# Changing a minibinder against a Nitrospinaceae leucine-rich repeat domain-containing protein

Target sequence: MDYSGNKTSVGQERILAETESIIRMHLSKDGYTLDLTAVYLKEYGAKDIARMEFLRPLTSLAFGTNLCGSKGAKYIAQSEVLVNLTTLNLFYNQIGNEGVQYIALSDNLLSLQNLVITDNGITDEGALLLAKFLPLFTNLVRLDLRLNRIRDEGKDALKEAQKVSNVKHLLLDKVEGFQVKG

Starting binder: MTEEQKKRKENIERGKKIVEELEKKFKEKYGDKTKEELSEEEQEQIKALYFFAYALENNQTPFDIFRILKKEDEEKFRSIKRGLKALGFEQ

The predicted pose of the binder on its target:
Amino acid sequence: MDYSGNKTSVGQERILAETESIIRMHLSKDGYTLDLTAVYLKEYGAKDIARMEFLRPLTSLAFGTNLCGSKGAKYIAQSEVLVNLTTLNLFYNQIGNEGVQYIALSDNLLSLQNLVITDNGITDEGALLLAKFLPLFTNLVRLDLRLNRIRDEGKDALKEAQKVSNVKHLLLDKVEGFQVKG
Amino acid sequence: MTEEQKKRKENIERGKKIVEELEKKFKEKYGDKTKEELSEEEQEQIKALYFFAYALENNQTPFDIFRILKKEDEEKFRSIKRGLKALGFEQ
């Protein structure tokens, strides 16, 4: 069965009760790193990990390609458990501008040093919001926004916000999702 | 180092080599063209190939990428496959 209902079509027959076992299988022995890249946990998986008390020590969450949506981003951003994250990787999760809003407004993610939100359908609207709140993320060093839909207005706002932040590595496309000249 | 740590390190290294070769072939085929000089199909293939490269840099294997895209975004899956073929990669 799959995570959100039936998993037979995926070839992975998991029920919701088995989620903790899967998480523990991907958790490092020291409890600080969880690599769920491409596990395909979706929105409900994000909700579950956001509530698992044994993940409180976690500093690095790789959650790329889980397709958690904006609600998945909300659960992670508002988690009272995942409060020690220094790295959050949400590569290709369809979080959108709404998901970015939850992240930007979160009081629980201020320890982040590395935020990867590559290819999440973020437009200038989301970029402007991030730029507004970027100075509050005083530990953030690396922000990866490549393969989104951020144009010149959003890029300019982020670059100006970078000047008054600690972000050393602001990763943006030269053209929307496009780097022909290298 | 655990077996999972070794596998992760190997996947990242394999991905870096693929990305290097992808960038080389990309420059050979498209290197001096602007976005406006490319067809809409070429633009879609190029965006899909950058997605593929960045996914590999984020510790995903080609198997993981294709498994999920074939299910959730068949057009991106096909664009990657066509883009790789256009650059001379084997499937």

All structures and outcomes here are computed rather than measured, with the effect of each change inferred from a prediction of the complex.

## Lys35 to Glu, Gln60 to Val, Lys76 to Arg

For Lys35 to Glu, Gln60 to Val and Lys76 to Arg, the model expects binding to rise over the starting binder's. Val60 gives up glutamine's hydrogen bond to target Thr65 but still sits against target Thr37, Thr65 and Phe91, whose methyl groups and ring plausibly suit a small nonpolar side chain. In another loop, Glu35 settles against target Val175 and Phe178, while Arg76 in helix 4 keeps the salt bridge to target Asp119. The changes share the credit, and all carry forward as the running best.

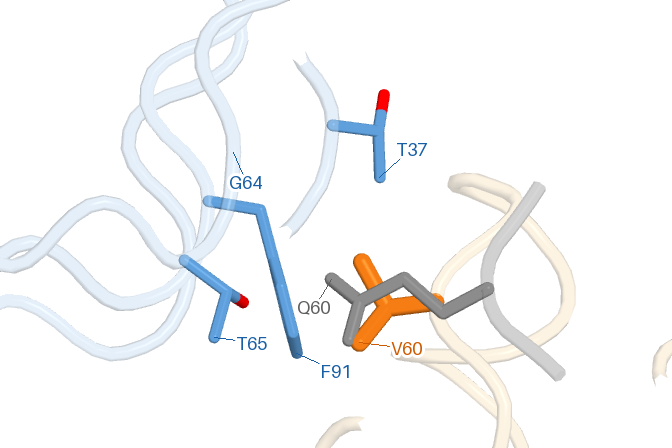
Gln60 to Val, with the old side chain in gray, the new one in orange, and target Thr37, Thr65 and Phe91 in blue. Here and below, any dashes link polar atoms that lie close in one sampled model; the text follows the consensus of the predictions, so the two can differ.

## Phe26 to Tyr, Ile46 to Leu, Asn58 to Trp

The modeled complex suggests that Phe26 to Tyr, Ile46 to Leu and Asn58 to Trp greatly loosen binding versus the running best. In helix 2, Asn58 hydrogen-bonds to target Asn89. Tryptophan covers target Asn89, Phe91 and Val116 but loses that bond, which may be the costly trade. Binder Tyr50 also loses its bond to the backbone of target Gln179. Leu46 leans on target Phe178, and position 26 stays unengaged. None of this is kept.

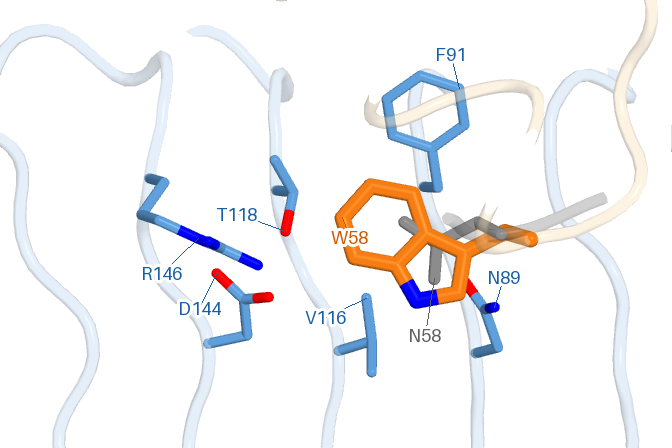
Asn58 to Trp beside target Asn89, Phe91 and Val116.

## Tyr54 to Glu, Ala55 to Asp, Leu69 to Met

The binder bearing Tyr54 to Glu, Ala55 to Asp and Leu69 to Met is predicted to underperform the running best by a wide margin, and is dropped. It cannot be placed reliably on the target, so only the old contacts offer clues. Tyr54 lies on target Arg146 and Leu147, Ala55 on target Phe91, and Leu69 on target Tyr92. Burying carboxylates near a leucine and an aromatic ring would probably strip away their water with little in return.

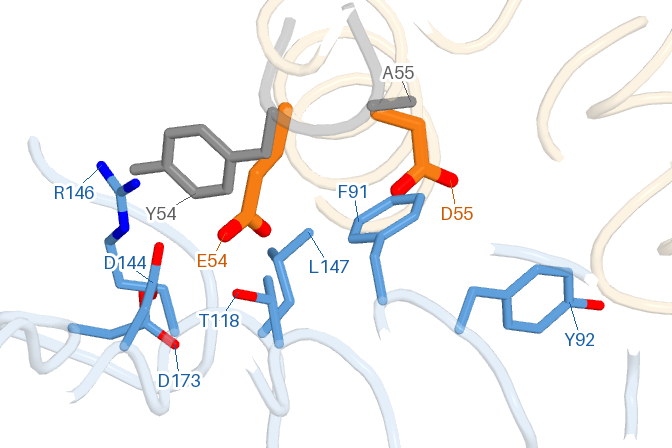
Tyr54 to Glu and Ala55 to Asp, laid onto the earlier pose, with target Phe91, Arg146 and Leu147.

## Ile46 to Tyr, Lys47 to Gln, Tyr50 to Trp, Ile68 to Tyr

For Ile46 to Tyr, Lys47 to Gln, Tyr50 to Trp and Ile68 to Tyr, the model expects binding to fall sharply, so the running best stands. Before the changes, Tyr50 rests on target Phe178 and Gln179, positions 46 and 47 graze the same loop, and Ile68 in helix 3 nestles among target Ala38, Tyr40, Thr65 and Leu67. Larger rings may not fit these sites, but the mutant's placement is too uncertain to tell.

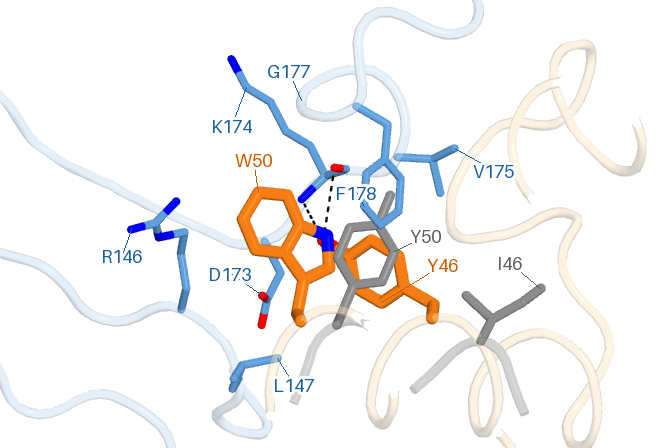
Tyr50 to Trp and Ile46 to Tyr near target Leu147, Asp173 and Phe178.

## Phe26 to Val, Tyr50 to Leu, Glu57 to Ala, Leu69 to Phe

The modeled complex suggests that Phe26 to Val, Tyr50 to Leu, Glu57 to Ala and Leu69 to Phe leave binding about where it is. Ala57 loses a salt bridge to target Arg146, but also removes a negative charge from beside target Asp144. Leu50 gives up the hydrogen bond to target Gln179 yet joins Val26 against target Val180, and Phe69 reaches target Thr65. The gains and losses may cancel, and the mutant is not adopted.

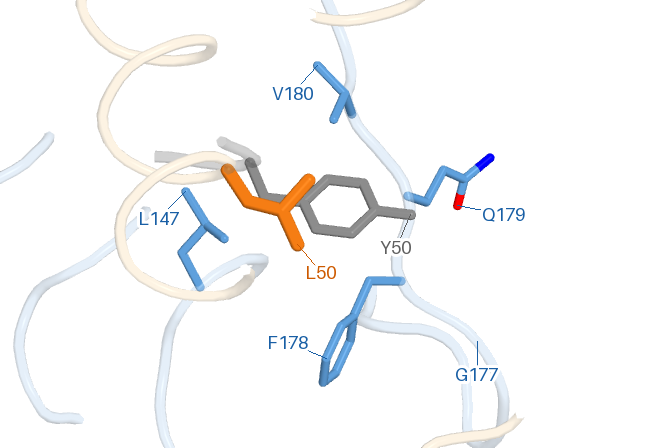
Tyr50 to Leu with target Phe178, Gln179 and Val180.

## Val60 to Phe

The binder bearing Val60 to Phe is predicted to fall far short of the running best. This lone change keeps valine's partners and even adds target Ala38, but the binder shifts. Its Glu57 loses the salt bridge to target Arg146, and its Asn58 comes off target Phe91. The ring is probably too large for this spot, and new contacts from binder Tyr50 and Tyr54 do not compensate. Valine stays.

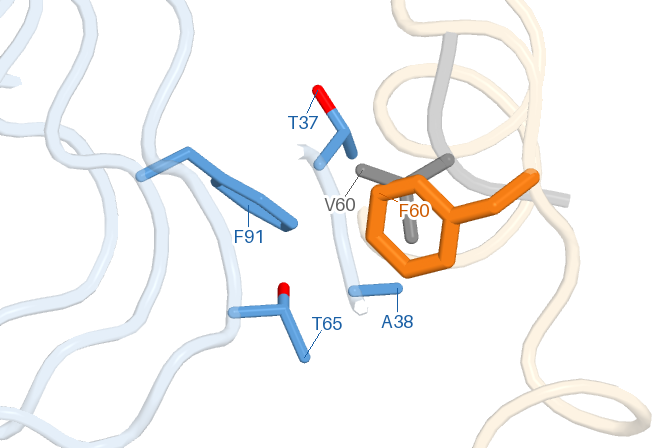
Val60 to Phe among target Thr37, Ala38, Thr65 and Phe91.

## Ala55 to Asn, Asn58 to Ser, Arg76 to Gln

For Ala55 to Asn, Asn58 to Ser and Arg76 to Gln, the model expects binding to drop steeply. No dependable complex emerges, but the old contacts suggest possible causes. Asn55 would put a polar group against target Phe91, Ser58 may be too short to reach target Asn89, and neutral Gln76 cannot form a salt bridge with target Asp119. The changes are discarded.

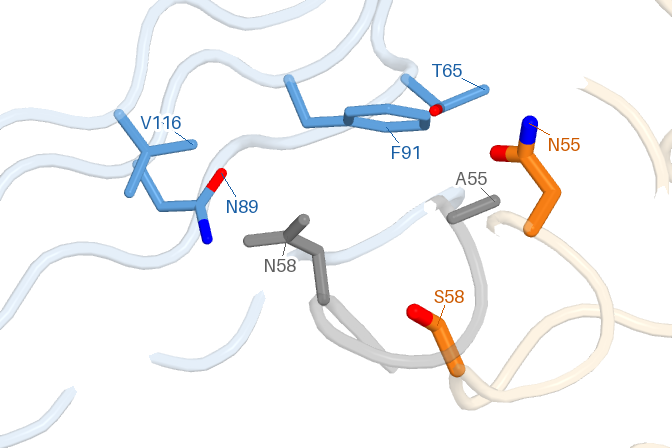
Asn58 to Ser and Ala55 to Asn, laid onto the earlier pose, with target Asn89 and Phe91.

## Ile46 to Asp, Tyr50 to Leu, Phe51 to Met, Arg76 to Glu

The modeled complex suggests that Ile46 to Asp, Tyr50 to Leu, Phe51 to Met and Arg76 to Glu loosen binding. Phe51 spans target Phe91, Tyr92, Asp119 and Leu147, whereas methionine keeps only the leucine. Leu50 moves off target Phe178 onto that same leucine, while charged Asp46 meets the ring. Glu76 loses the salt bridge to target Asp119, as expected of a charge reversal. Any of these could contribute, and none carries forward.

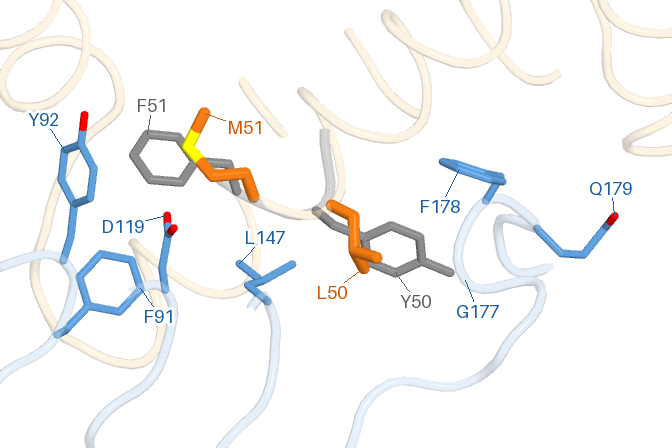
Tyr50 to Leu and Phe51 to Met with target Phe91, Tyr92, Leu147 and Phe178.

## Phe26 to Tyr, Glu35 to Leu, Tyr54 to Trp, Leu69 to Met

The binder bearing Phe26 to Tyr, Glu35 to Leu, Tyr54 to Trp and Leu69 to Met is predicted to trail the running best badly, and is set aside. Trp54 gains target Phe91, Val116 and a hydrogen bond to Thr118, but leaves target Arg146. The binder moves, separating Ala55 from target Phe91 and Val60 from target Thr65. Leu35 also loses target Phe178, while positions 26 and 69 behave as before. As with Phe60, extra bulk may be displacing its neighbors.

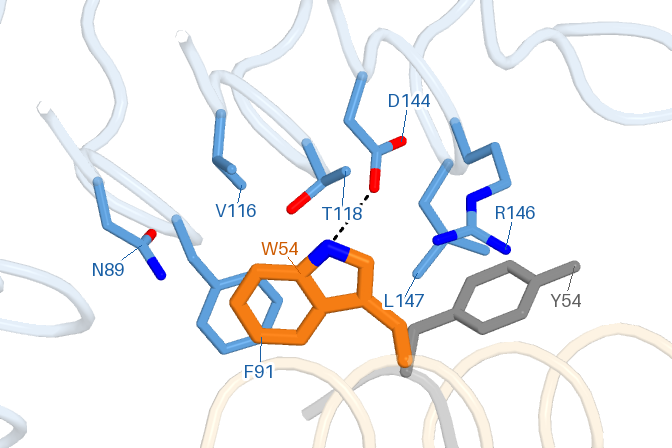
Tyr54 to Trp near target Phe91, Val116, Thr118 and Leu147.

## Val19 to Leu, Glu23 to Met, Gln45 to Ala, Tyr54 to Ile

For Val19 to Leu, Glu23 to Met, Gln45 to Ala and Tyr54 to Ile, the model expects binding to rise. Of these, only Ile54 steadily touches the target, keeping Arg146 and Leu147 and adding Phe91. Nearby, binder Tyr50 switches its hydrogen bond from target Gln179 to Asp173 and gains target Leu147, although binder Phe51 leaves target Phe91 and Tyr92. A compact side chain may let helix 2 seat better, but indirect effects from the other changes remain possible. This mutant becomes the running best.

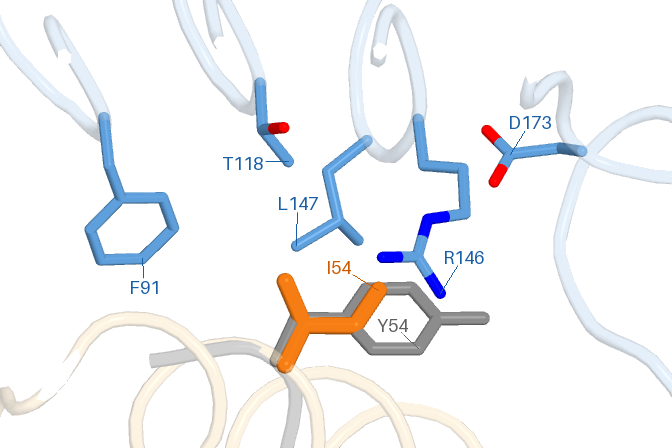
Tyr54 to Ile with target Phe91, Arg146, Leu147 and Asp173.

## Glu35 to Val, Lys47 to Phe, Ile54 to Val, Asn58 to Asp

The modeled complex suggests that Glu35 to Val, Lys47 to Phe, Ile54 to Val and Asn58 to Asp make little difference to binding. Asp58 gains a salt bridge to target Arg142 and a hydrogen bond to target Thr118, perhaps offset by repulsion from target Asp144. Val54 no longer reaches target Phe91, Val35 loses target Val180, and Phe47 lies on target Phe178 as lysine does. The running best is retained.

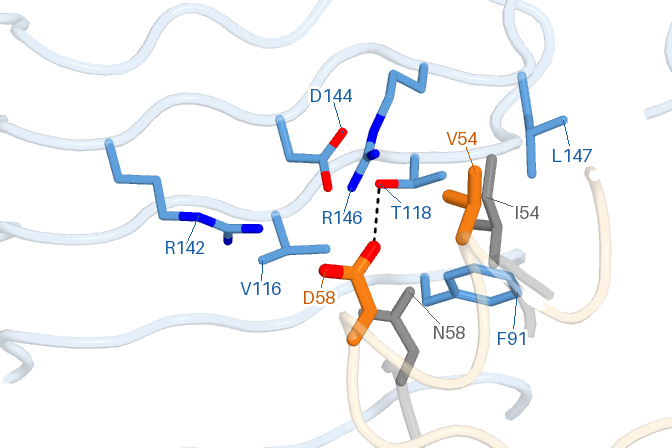
Asn58 to Asp and Ile54 to Val near target Phe91, Thr118, Arg142 and Asp144.

## Leu38 to Phe

The binder bearing Leu38 to Phe is predicted to perform like the running best. This loop position has no lasting target contact until the new ring reaches target Phe178. Binder Tyr50 loses that same partner, so the change seems to swap one contact for another. Leucine stays.

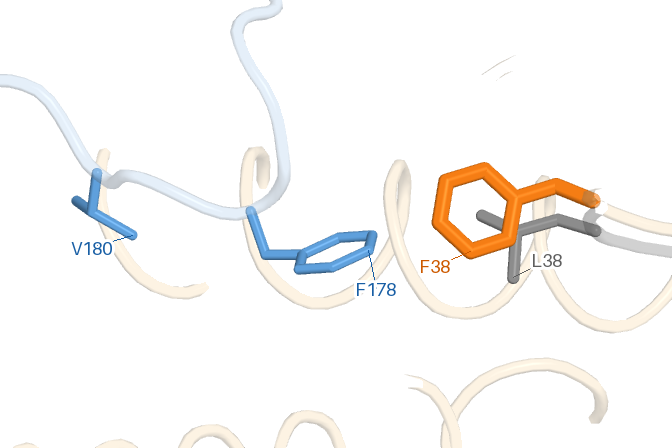
Leu38 to Phe beside target Phe178 and Val180.

## Arg8 to Lys, Glu57 to Arg, Arg76 to Leu

For Arg8 to Lys, Glu57 to Arg and Arg76 to Leu, the model expects much weaker binding, and the mutant is dropped. With no trustworthy placement, the explanation is tentative. Arg57 would face target Arg146 with a like charge, Leu76 cannot pair with the charge of target Asp119, and Lys8 in helix 1 may miss arginine's hydrogen bond to the backbone of target Thr37.

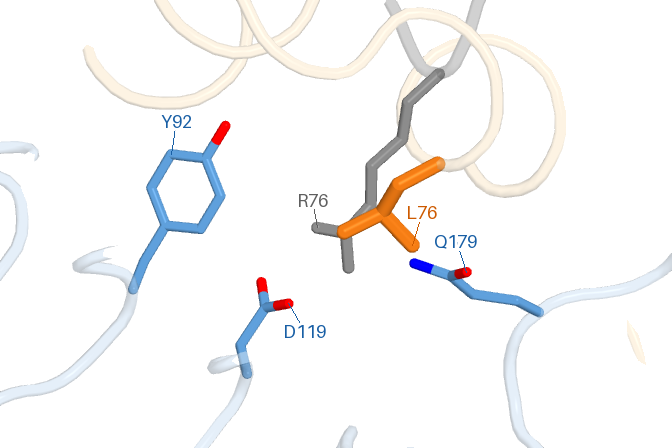
Arg76 to Leu with target Tyr92, Asp119 and Gln179.

## Lys70 to Pro

The modeled complex suggests that Lys70 to Pro tightens binding versus the running best. Lysine, in the loop between helices 3 and 4, has no consistent partner, whereas proline rests on target Leu67. Around it, binder Asp64 gains a backbone hydrogen bond to target Tyr40, Ile65 meets target Tyr92, and Glu72 bonds to target Gln94. In exchange, binder Arg67, Ile68 and Leu69 lose contacts with target Ala38, Thr65 and Tyr92, respectively. Proline restricts the backbone, so it may hold the loop in a useful shape while adding nonpolar contact. It joins the running best.

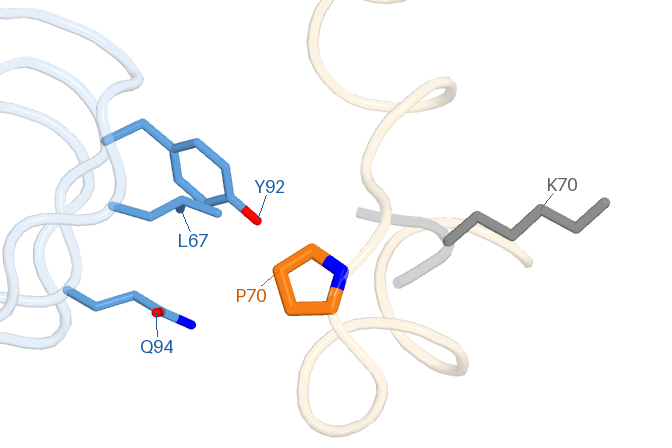
Lys70 to Pro, with the old binder laid onto the new pose, near target Leu67, Tyr92 and Gln94.

## Tyr50 to Lys, Phe51 to His, Asn58 to Tyr, Ile65 to Arg

The binder bearing Tyr50 to Lys, Phe51 to His, Asn58 to Tyr and Ile65 to Arg is predicted to do far worse than the running best, and is not kept. Tyr58 hydrogen-bonds to target Arg142 and Asp144, Arg65 pairs with target Asp119, and His51 retains target Leu147. However, the binder shifts, position 58 loses target Asn89, and Lys50 only brushes the surface where tyrosine engages target Leu147, Asp173 and Phe178. The new polar bonds apparently cannot repay those losses.

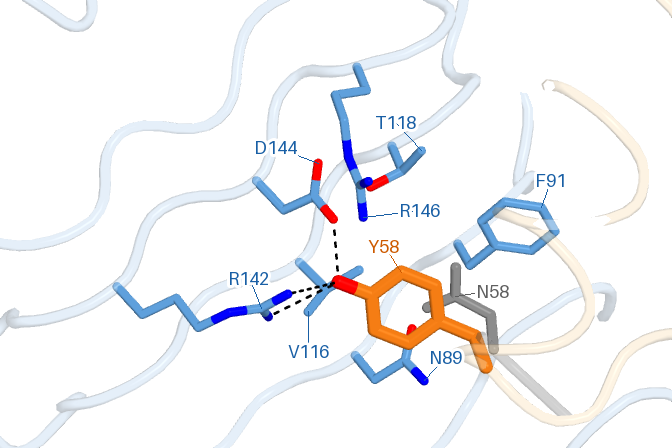
Asn58 to Tyr among target Asn89, Phe91, Arg142 and Asp144.

## Thr2 to Val, Ile46 to Met, Arg67 to Asp

For Thr2 to Val, Ile46 to Met and Arg67 to Asp, the model expects binding to hold. Val2 makes fuller contact with target Met25, Met46 takes over isoleucine's place on target Phe178, and Asp67 gives up only a glancing touch of target Tyr40. These look like minor exchanges, and none is carried forward.

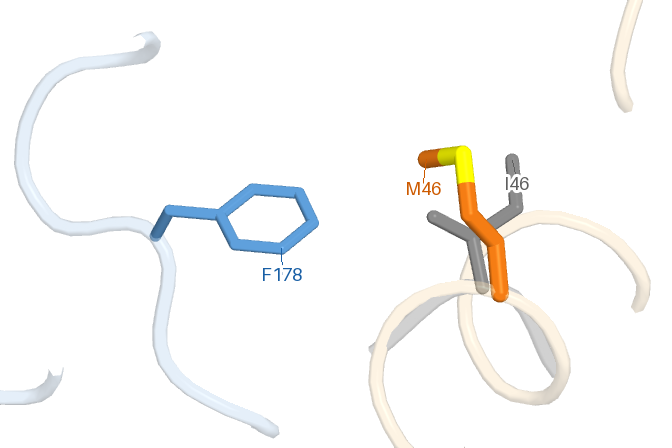
Ile46 to Met against target Phe178.

## The resulting binder and what the target wants

The best design overall carries Val19 to Leu, Glu23 to Met, Lys35 to Glu, Gln45 to Ala, Tyr54 to Ile, Gln60 to Val, Lys70 to Pro and Lys76 to Arg. It is predicted to bind far better than the start, with a confidently modeled interface.

Final binder: MTEEQKKRKENIERGKKILEELMKKFKEKYGDKTEEELSEEEQEAIKALYFFAIALENNVTPFDIFRILPKEDEERFRSIKRGLKALGFEQ

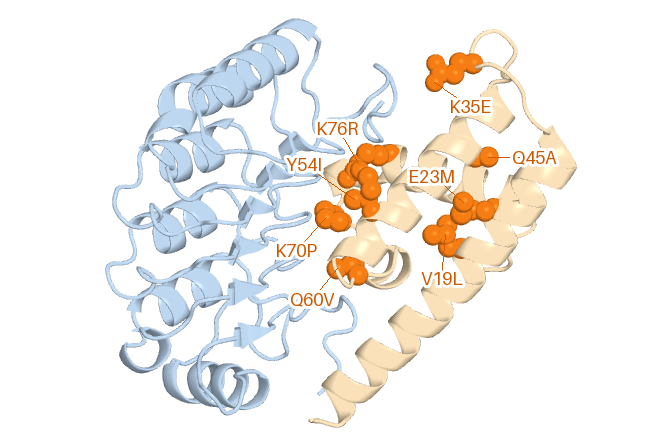
The final complex, with the target in pale blue, the binder in pale orange, and side chains that differ from the start as orange spheres.

The predictions favor a helix 2 that covers target Phe91, Leu147 and Phe178 with mostly nonpolar side chains: aromatics at binder positions 50 and 51, a compact branched residue at 54, and alanine at 55. Tyr50 also bonds to target Asp173, although leucine is tolerated there in one combination. Binder position 58 suits asparagine, or possibly aspartate, near target Asn89, and position 60 suits valine.

Further along, they favor binder Ile65 on target Phe91 and Tyr92, binder Ile68 and Pro70 on target Leu67, hydrogen bonds from binder Glu72 and Asp73 to target Gln94 and Tyr92, and a positive residue at 76 facing target Asp119.

The clearest thing to avoid is phenylalanine at binder position 60. On the less direct evidence of combined changes, the predictions also disfavor tryptophan at 54, large rings at 58, an acid at 54, polar groups at 55, positive charge at 50 or 57, and losing the positive charge at 76. Extra contacts are not expected to help when they push the binder out of place.